Designing a minibinder against the copper chaperone CopZ

The target is the copper chaperone CopZ from Flavobacteriaceae.

Target sequence: MKTEIFVQNVKCGGCGTTISKRLQKLEGVSEVMVDPAEGKIILEHQEEAALDQAPKILKSLGYPLAEVSNSLRDKAKSFVSCGIGRLDKA

Starting binder sequence: HHRKFFKRVFYKVFDALDNVESDDELREFFEELAEIFKENGFEEDFEDIIEAIEEQDLDYLEALLEFVMHLMELMERVLQ

The two are predicted to dock like this:
């Protein structure tokens, strides 16, 4: 089962690394794909419960859903998440 | 070595973004970071970043954002 999630503040592959690592830890999630250019996350999952948790995790990382508010704090968090993701890339 | 330093600092900034709510709390946070930068050989780089931020007369959230951007630039120079 695949679900598309659209978020704000995704800039590059570092953001994608952070998002993938955090969402793959969710129970019932088998694969996470991130398209930075579209701000799109494709979540392959076996349980609908993952859909309740993913937006909360994304906002906490600085990637609020496309239709919600995007604070200065959210934007700042997105840069930190991107930096961490760059450090985690091989 | 340096990857652990940068990761440690990024996580501390992440926590600060949730917890710092005033200029006084920001000052205390930067004082904590100054020691971490000094311990890791980045004292002058930290001083340069703080000087650049103070020139802009930013509120605490704006200052944290600017700090992150400078930190990412430093990371790229060091880890290239």
């Amino acid at each position: 089962m695949k679900t598309e999630i659209f978020v704000q503040n995704v800039k590059c592959g570092g953001c994608g690394t952070t998002i993938s690592k955090r969402l793959q830890k969710l129970e019932g999630v088998s694969e996470v794909m991130v398209d930075p250019a579209e701000g799109k996350i494709i979540l392959e999952h076996q349980e609908e419960a993952a859909l309740d948790q993913a937006p909360k995790i994304l906002k906490s990382l600085g990637y609020p859903l496309a239709e919600v508010s995007n604070s200065l704090r959210d934007k700042a968090k997105s840069f930190v998440s991107c930096g961490i993701g760059r450090l985690d890339k091989a | 070595h340096h990857r652990k330093f940068f990761k440690r600092v990024f996580y501390k900034v992440f926590d600060a973004l949730d917890n710092v709510e005033s200029d006084d709390e920001l000052r205390e946070f930067f004082e904590e970071l100054a020691e971490i930068f000094k311990e890791n050989g980045f004292e002058e780089d930290f001083e340069d970043i703080i000087e650049a931020i103070e020139e802009q007369d930013l509120d605490y959230l704006e200052a944290l954002l600017e700090f992150v951007m400078h930190l990412m630039e430093l990371m790229e120079r060091v880890l290239q």

All structures and effects on binding described here come from computer prediction, not from experiment.

What does Phe14Ile do in the binder's first helix, where the phenylalanine lies against Leu61, Lys77 and Val80 of the target?

Result: The mutation is predicted to destabilize the complex severely. Isoleucine keeps only Val80, and binder Arg3 loses its hydrogen bond to the backbone of target Leu87. The shorter, branched side chain probably cannot reach across this patch. The starting design remains the current lead.

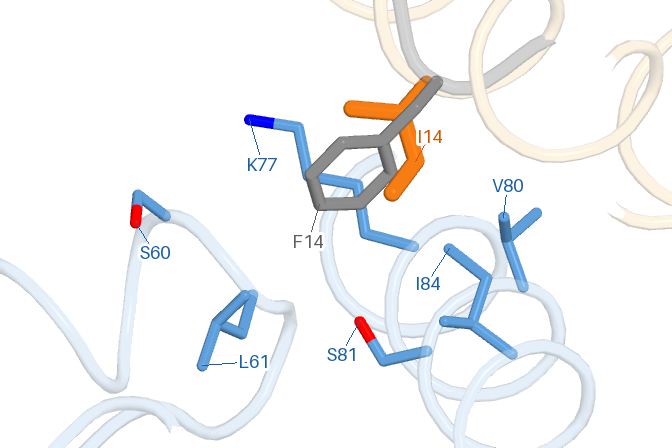
Phe14Ile near target Leu61, Lys77 and Val80, with the old side chain in gray, the new one in orange and target residues in blue. Dashes in these pictures mark polar contacts in a single prediction; the text follows the consensus of the predictions, so the two can differ.

How does Phe14Met fare, replacing the same ring beside target Leu61, Lys77 and Val80?

Result: Predicted binding is improved, and this variant becomes the current lead. Methionine gives up target Leu61 but keeps Lys77 and Val80 and reaches Ser81, while the binder's own Leu61 gains contact with target Leu72. A long, flexible, nonpolar chain seems to suit the hydrocarbon stem of Lys77 and the nearby valine.

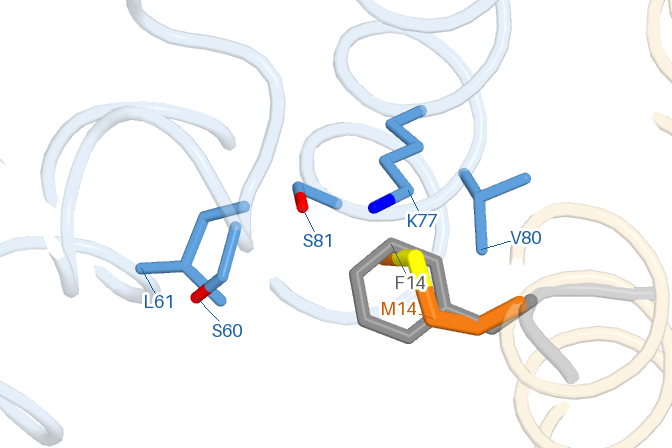
Phe14Met with target Leu61, Lys77, Val80 and Ser81.

What follows from Leu61Val/Leu65His/Met72His in the binder's fourth helix? Leu61 touches target Leu72 and Arg73, Leu65 touches Leu72, Ala76 and Phe79, and Met72 touches Gly83 and Arg86.

Result: The modelled interface improves, and all three mutations join the current lead. Val61 keeps the same partners, His65 lets go of Phe79, and His72 trades the methionine's contacts for a hydrogen bond to the backbone of target Phe79. Binder Glu62 also meets target Leu72. The hydrogen bond may help, but no single mutation can be credited.

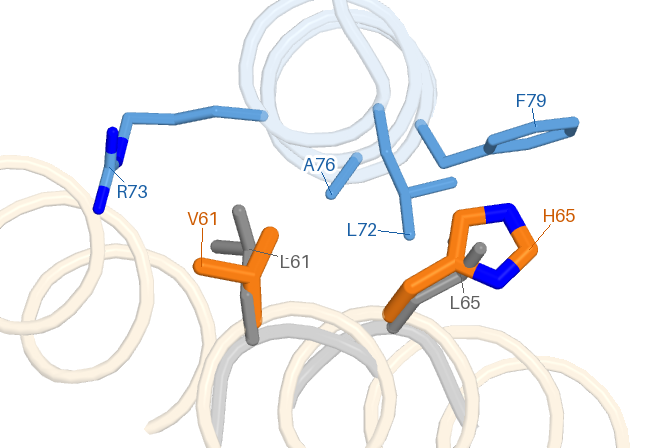
Leu65His and Leu61Val with target Leu72, Arg73, Ala76 and Phe79.

What is the effect of Phe6Trp/Tyr11Phe/Val68Arg? Binder Phe6 grazes target Leu87, Tyr11 rests on Ile84, and Val68 sits against Phe79 and Val80.

Result: This variant is expected to be a far weaker binder and is dropped. The model cannot place it reliably on the target, so there are no new contacts to interpret. A charged arginine facing two nonpolar residues is a plausible cause, although the bulkier tryptophan or the lost tyrosine hydroxyl could contribute.

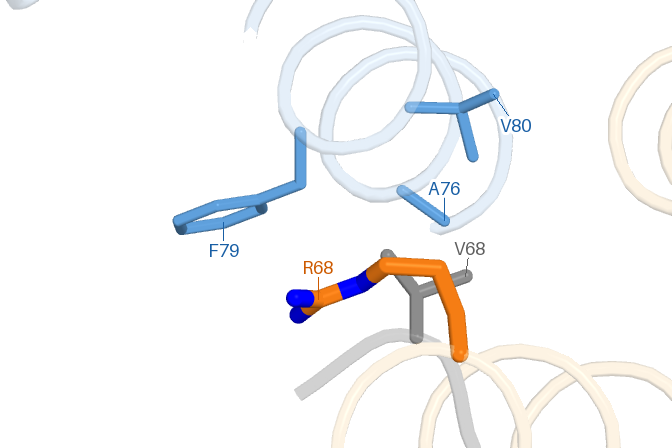
Val68Arg with target Ala76, Phe79 and Val80.

What about Val68Ile, which adds one carbon to the binder side chain touching target Phe79 and Val80?

Result: The mutation is predicted to be neutral, so valine stays. Isoleucine keeps both partners and extends to target Ala76. There appears to be room for the extra carbon, but little to gain from it.

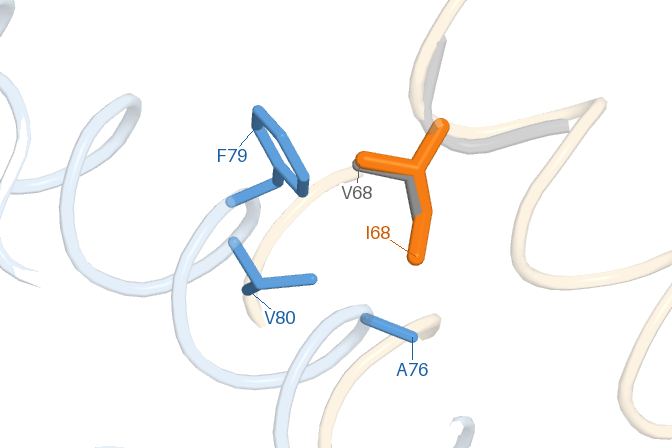
Val68Ile with target Ala76, Phe79 and Val80.

How does the binder respond to Met14Glu/Glu62Ser/Val68Met? Met14 lies against target Lys77 and Val80, Glu62 against Leu72, and Val68 against Phe79 and Val80.

Result: The modelled interface deteriorates sharply, and the variant is set aside. Glu14 retains only Val80, Ser62 hardly reaches Leu72, and Met68 keeps the valine's partners. Binder Lys7, His65 and His72 gain contacts with target Leu87, Lys75 and Phe79, respectively. Glutamate makes no salt bridge with Lys77, so an unpaired charge beside Val80 may be costly, though the other mutations could share the blame.

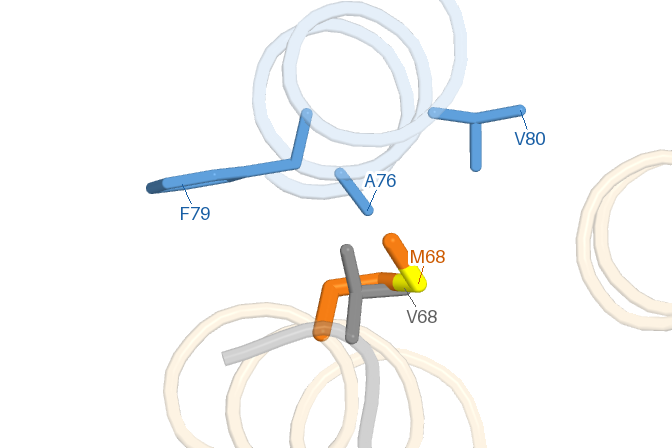
Val68Met with target Ala76, Phe79 and Val80.

What happens with Asn19Glu, at a position in the binder's first helix that has no lasting contact with the target?

Result: Predicted binding is unchanged, and the mutation is not kept. Glutamate also stays clear of the target, so the added charge presumably has little to act on.

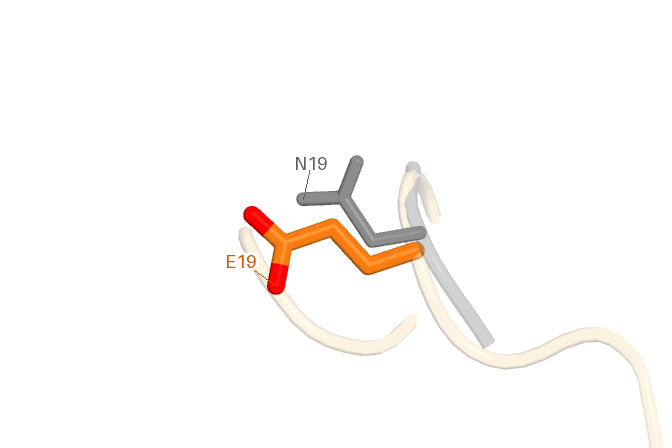
Asn19Glu, with no target residue near enough to be shown.

What does Lys7Arg/Glu55Ala/Glu73Pro do? Binder Lys7 forms a salt bridge with target Asp88, while Glu55 in the third helix and Glu73 in the fourth do not engage the target.

Result: The combination is predicted to be neutral, and the current lead stands. Arg7 preserves the salt bridge, and Ala55 and Pro73 remain off the interface. Proline usually strains a helix, so the lack of a predicted penalty is no reason to assume it is harmless to the fold.

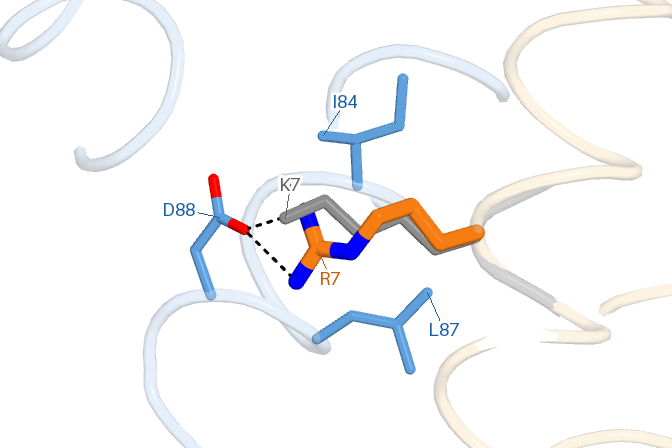
Lys7Arg with target Ile84, Leu87 and Asp88.

How does Lys38Arg fare in the binder's second helix, where the lysine has no regular partner on the target?

Result: The variant is expected to bind about as well as the current lead and is not adopted. Arginine keeps the positive charge and likewise finds no partner, which probably leaves the interface undisturbed.

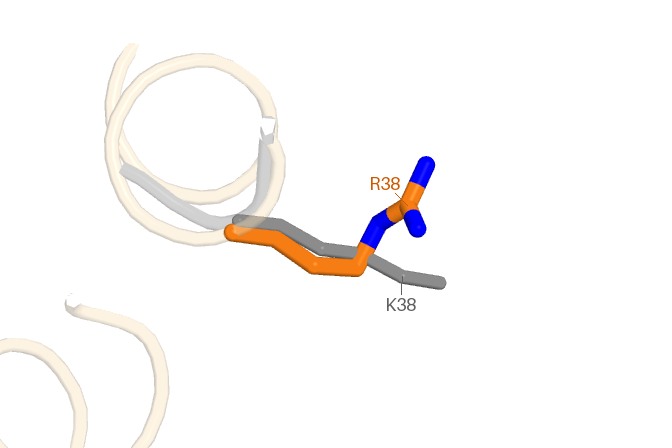
Lys38Arg, with no target residue within drawing distance.

What comes of Asn19Asp/His65Tyr/Glu73Asp? Of these binder residues, only His65 engages the target, at Leu72 and Ala76.

Result: The modelled interface is neither better nor worse, and the current lead is retained. Tyr65 keeps both partners and adds target Lys75 and Phe79, and binder His72 now leans on Phe79 too. Neither aspartate engages the target. The larger ring seems to fit, but its wider reach brings no net gain in this combination.

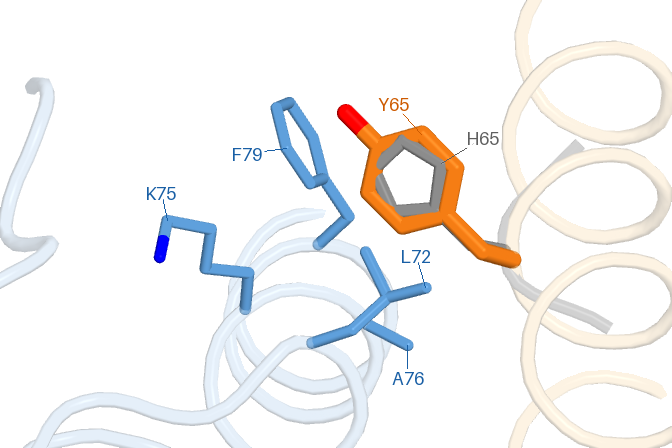
His65Tyr with target Leu72, Lys75, Ala76 and Phe79.

What does Lys7Arg do alone, at the binder's salt bridge with target Asp88?

Result: Predicted binding is essentially unchanged, and lysine stays for now. Arginine forms the same salt bridge, suggesting that either positive side chain can serve the aspartate.

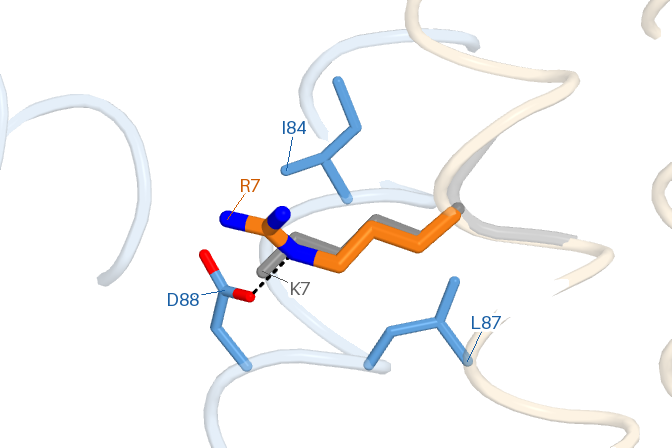
Lys7Arg on its own, beside target Ile84, Leu87 and Asp88.

And His65Tyr alone, replacing the binder histidine that touches target Leu72 and Ala76?

Result: This mutation is predicted to be neutral and is not carried forward. Tyrosine again adds target Lys75 and Phe79, and binder His72 again settles against Phe79. The aspartates in the earlier variant were therefore probably not masking a benefit. Touching more of the target does not necessarily improve predicted binding.

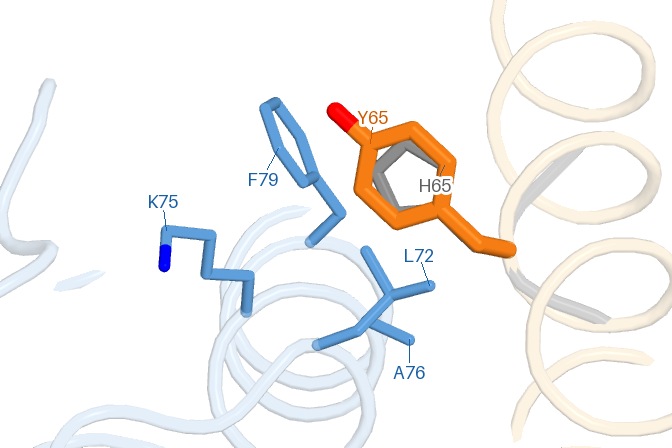
His65Tyr on its own, beside target Leu72, Lys75, Ala76 and Phe79.

What is the effect of Leu17Phe/Glu62Ile/Met69Asn? Binder Leu17 lies against target Arg73, Ala76 and Lys77, and its backbone hydrogen-bonds to Arg73. Glu62 touches target Leu72, and Met69 touches Phe79.

Result: Together these are predicted to destabilize the complex greatly, and none is kept. Phe17 retains the leucine's interactions and adds Val80, while Ile62 and Asn69 keep their partners. Binder Met14 gains target Ser81, but binder Val13 loses Val80. The ring may crowd Val13 away, or polar asparagine may be a poor match for Phe79; this variant cannot separate the causes.

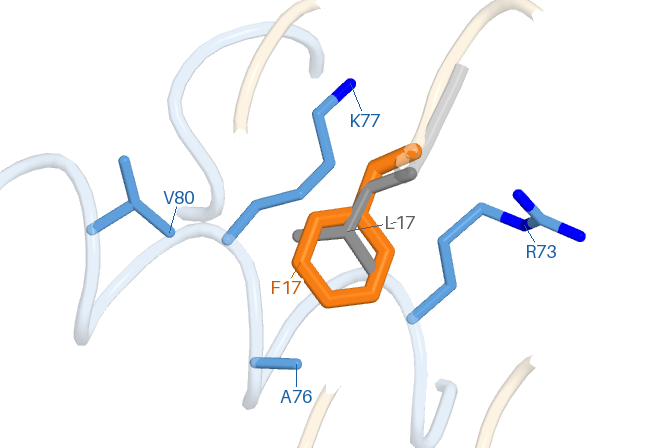
Leu17Phe with target Arg73, Ala76, Lys77 and Val80.

What about Leu17Phe/Asp18Met/His65Met? Binder Leu17 contacts target Arg73, Ala76 and Lys77, Asp18 forms a salt bridge with Lys77, and His65 meets Leu72 and Ala76.

Result: Predicted binding is drastically reduced, with no trustworthy arrangement of the two proteins, and the variant is discarded. Methionine at 18 cannot form the salt bridge, which may matter. Leu17Phe has now appeared in two variants with large predicted losses, making it suspect, although neither isolates it.

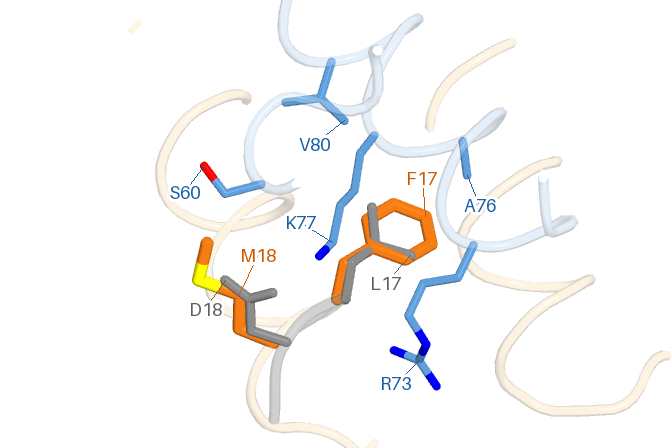
Leu17Phe and Asp18Met with target Arg73, Ala76, Lys77 and Val80.

How does His65Val fare, where the binder's ring spans target Leu72 and Ala76?

Result: The mutation is predicted to be deleterious, so histidine stays. Valine touches only Leu72, and binder Glu62 loses its own contact with that residue. Since leucine, histidine and tyrosine all reach Ala76, valine is probably too short, and its branching near the backbone is also less suited to a helix.

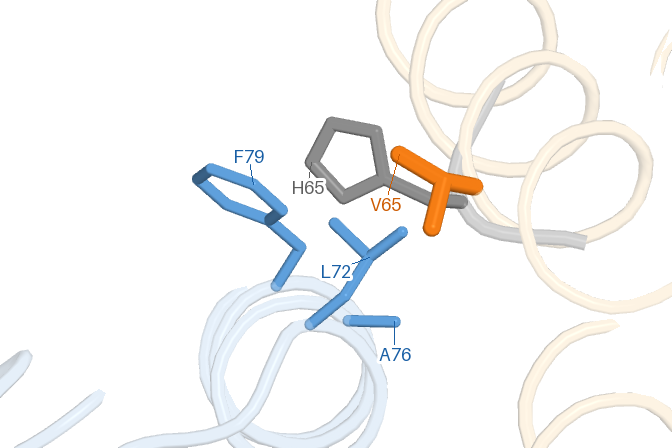
His65Val with target Leu72, Ala76 and Phe79.

What does Arg3Gln/Met14Arg/Glu62Ala do? Binder Arg3 rests on target Leu87, Met14 on Lys77 and Val80, and Glu62 on Leu72.

Result: This variant is expected to be a weaker binder and is not retained. Gln3 still touches Leu87, now joined by binder Lys7, but Arg14 loses Lys77 and Ala62 only brushes Leu72. Repulsion between Arg14 and target Lys77 is one possible cause. Isoleucine and glutamate at 14 also lost that contact, though here the trimming of Glu62 may contribute too.

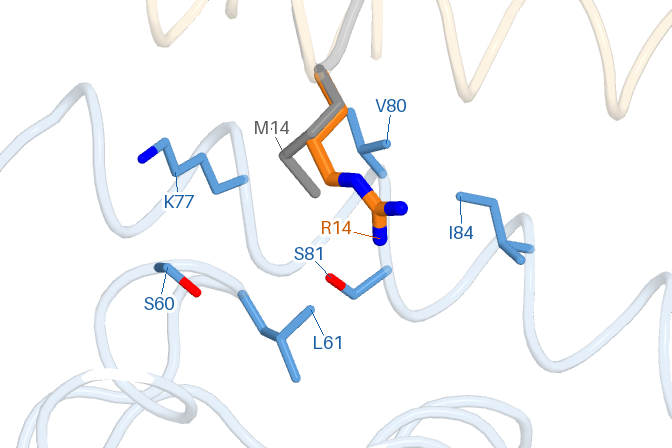
Met14Arg with target Leu61, Lys77, Val80 and Ser81.

What happens when Val68Ala shortens the binder side chain facing target Phe79 and Val80?

Result: Predicted binding is about the same, and valine is kept. Alanine only skims target Ala76, Phe79 and Val80. Binder His72 loses its hydrogen bond to the Phe79 backbone but meets target Cys82, while binder Lys7 and His65 pick up target Leu87 and Lys75. These shifts may compensate, and they suggest that neither the valine's bulk nor that hydrogen bond is essential.

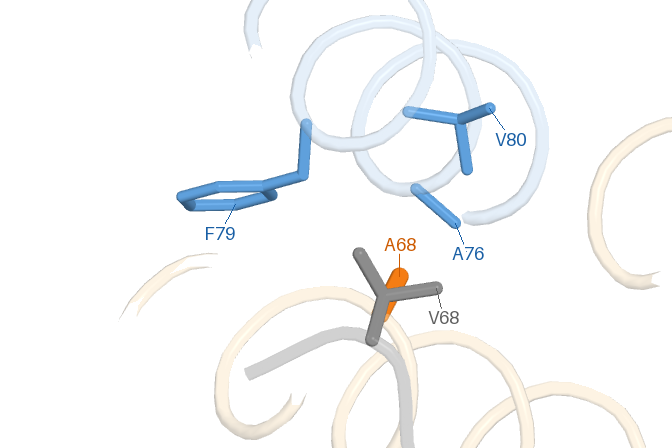
Val68Ala with target Ala76, Phe79 and Val80.

What follows from His1Ser/Lys7Arg/Tyr60Val? His1, at the binder's tip, does not engage the target, Lys7 pairs with target Asp88, and Tyr60 in the fourth helix grazes target Arg73.

Result: The combination is predicted to stabilize the complex and becomes the current lead. Arg7 keeps the salt bridge, while neither Ser1 nor Val60 holds any contact with the target. Lys7Arg alone was predicted to be neutral, so the gain probably involves one or both of the others, but the contacts do not explain it.

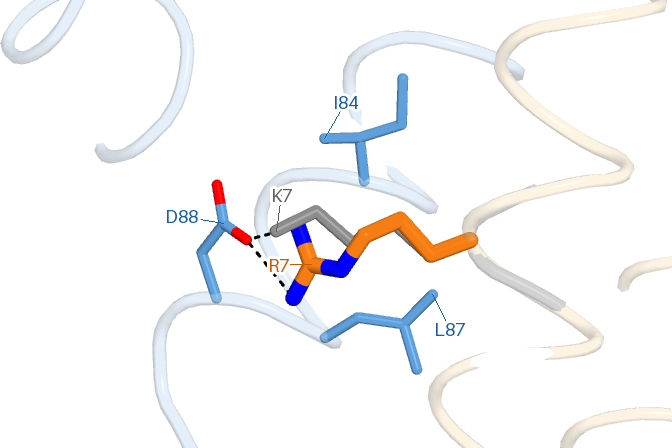
Lys7Arg in the triple variant, with target Ile84, Leu87 and Asp88.

This last variant is the best overall. It carries His1Ser/Lys7Arg/Phe14Met/Tyr60Val/Leu61Val/Leu65His/Met72His, has a confidently modelled interface, and is expected to be a far stronger binder than the starting design.

Final binder sequence: SHRKFFRRVFYKVMDALDNVESDDELREFFEELAEIFKENGFEEDFEDIIEAIEEQDLDVVEALHEFVMHLHELMERVLQ

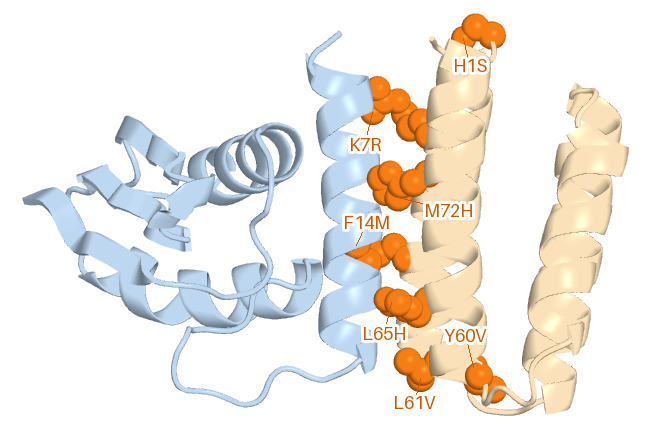
The whole final complex, with the target in pale blue, the binder in pale orange and side chains that differ from the start as orange spheres.

What, then, does CopZ want from a binder? The predictions favor two helices, the first and fourth, covering the largely nonpolar helical surface from target Leu72 to Asp88. In the first helix, Phe6, Phe10, Tyr11 and Val13 cover target Val80, Gly83, Ile84 and Leu87, although none was varied alone. Position 14 does best with methionine, a flexible nonpolar chain that reaches both Lys77 and Val80, and leucine remains the safer choice at 17.

In the fourth helix, Val61 and Glu62 meet target Leu72, and Met69 and Met75 cover Phe79 and Leu87. Position 65 favors a side chain that reaches Ala76, such as histidine or tyrosine, while 68 accepts alanine, valine or isoleucine. The final model also has polar links: binder Arg3 to the target's Leu87 backbone, Arg7 to Asp88 (lysine served equally in an earlier comparison), Asp18 to Lys77, His72 to the Phe79 backbone and Arg86, and Glu76 to Arg86.

The predictions argue most directly against isoleucine at binder position 14 and valine at 65. On the weaker evidence of combined mutations, they also disfavor a charge at 14 or 68, phenylalanine at 17, and losing the aspartate at 18.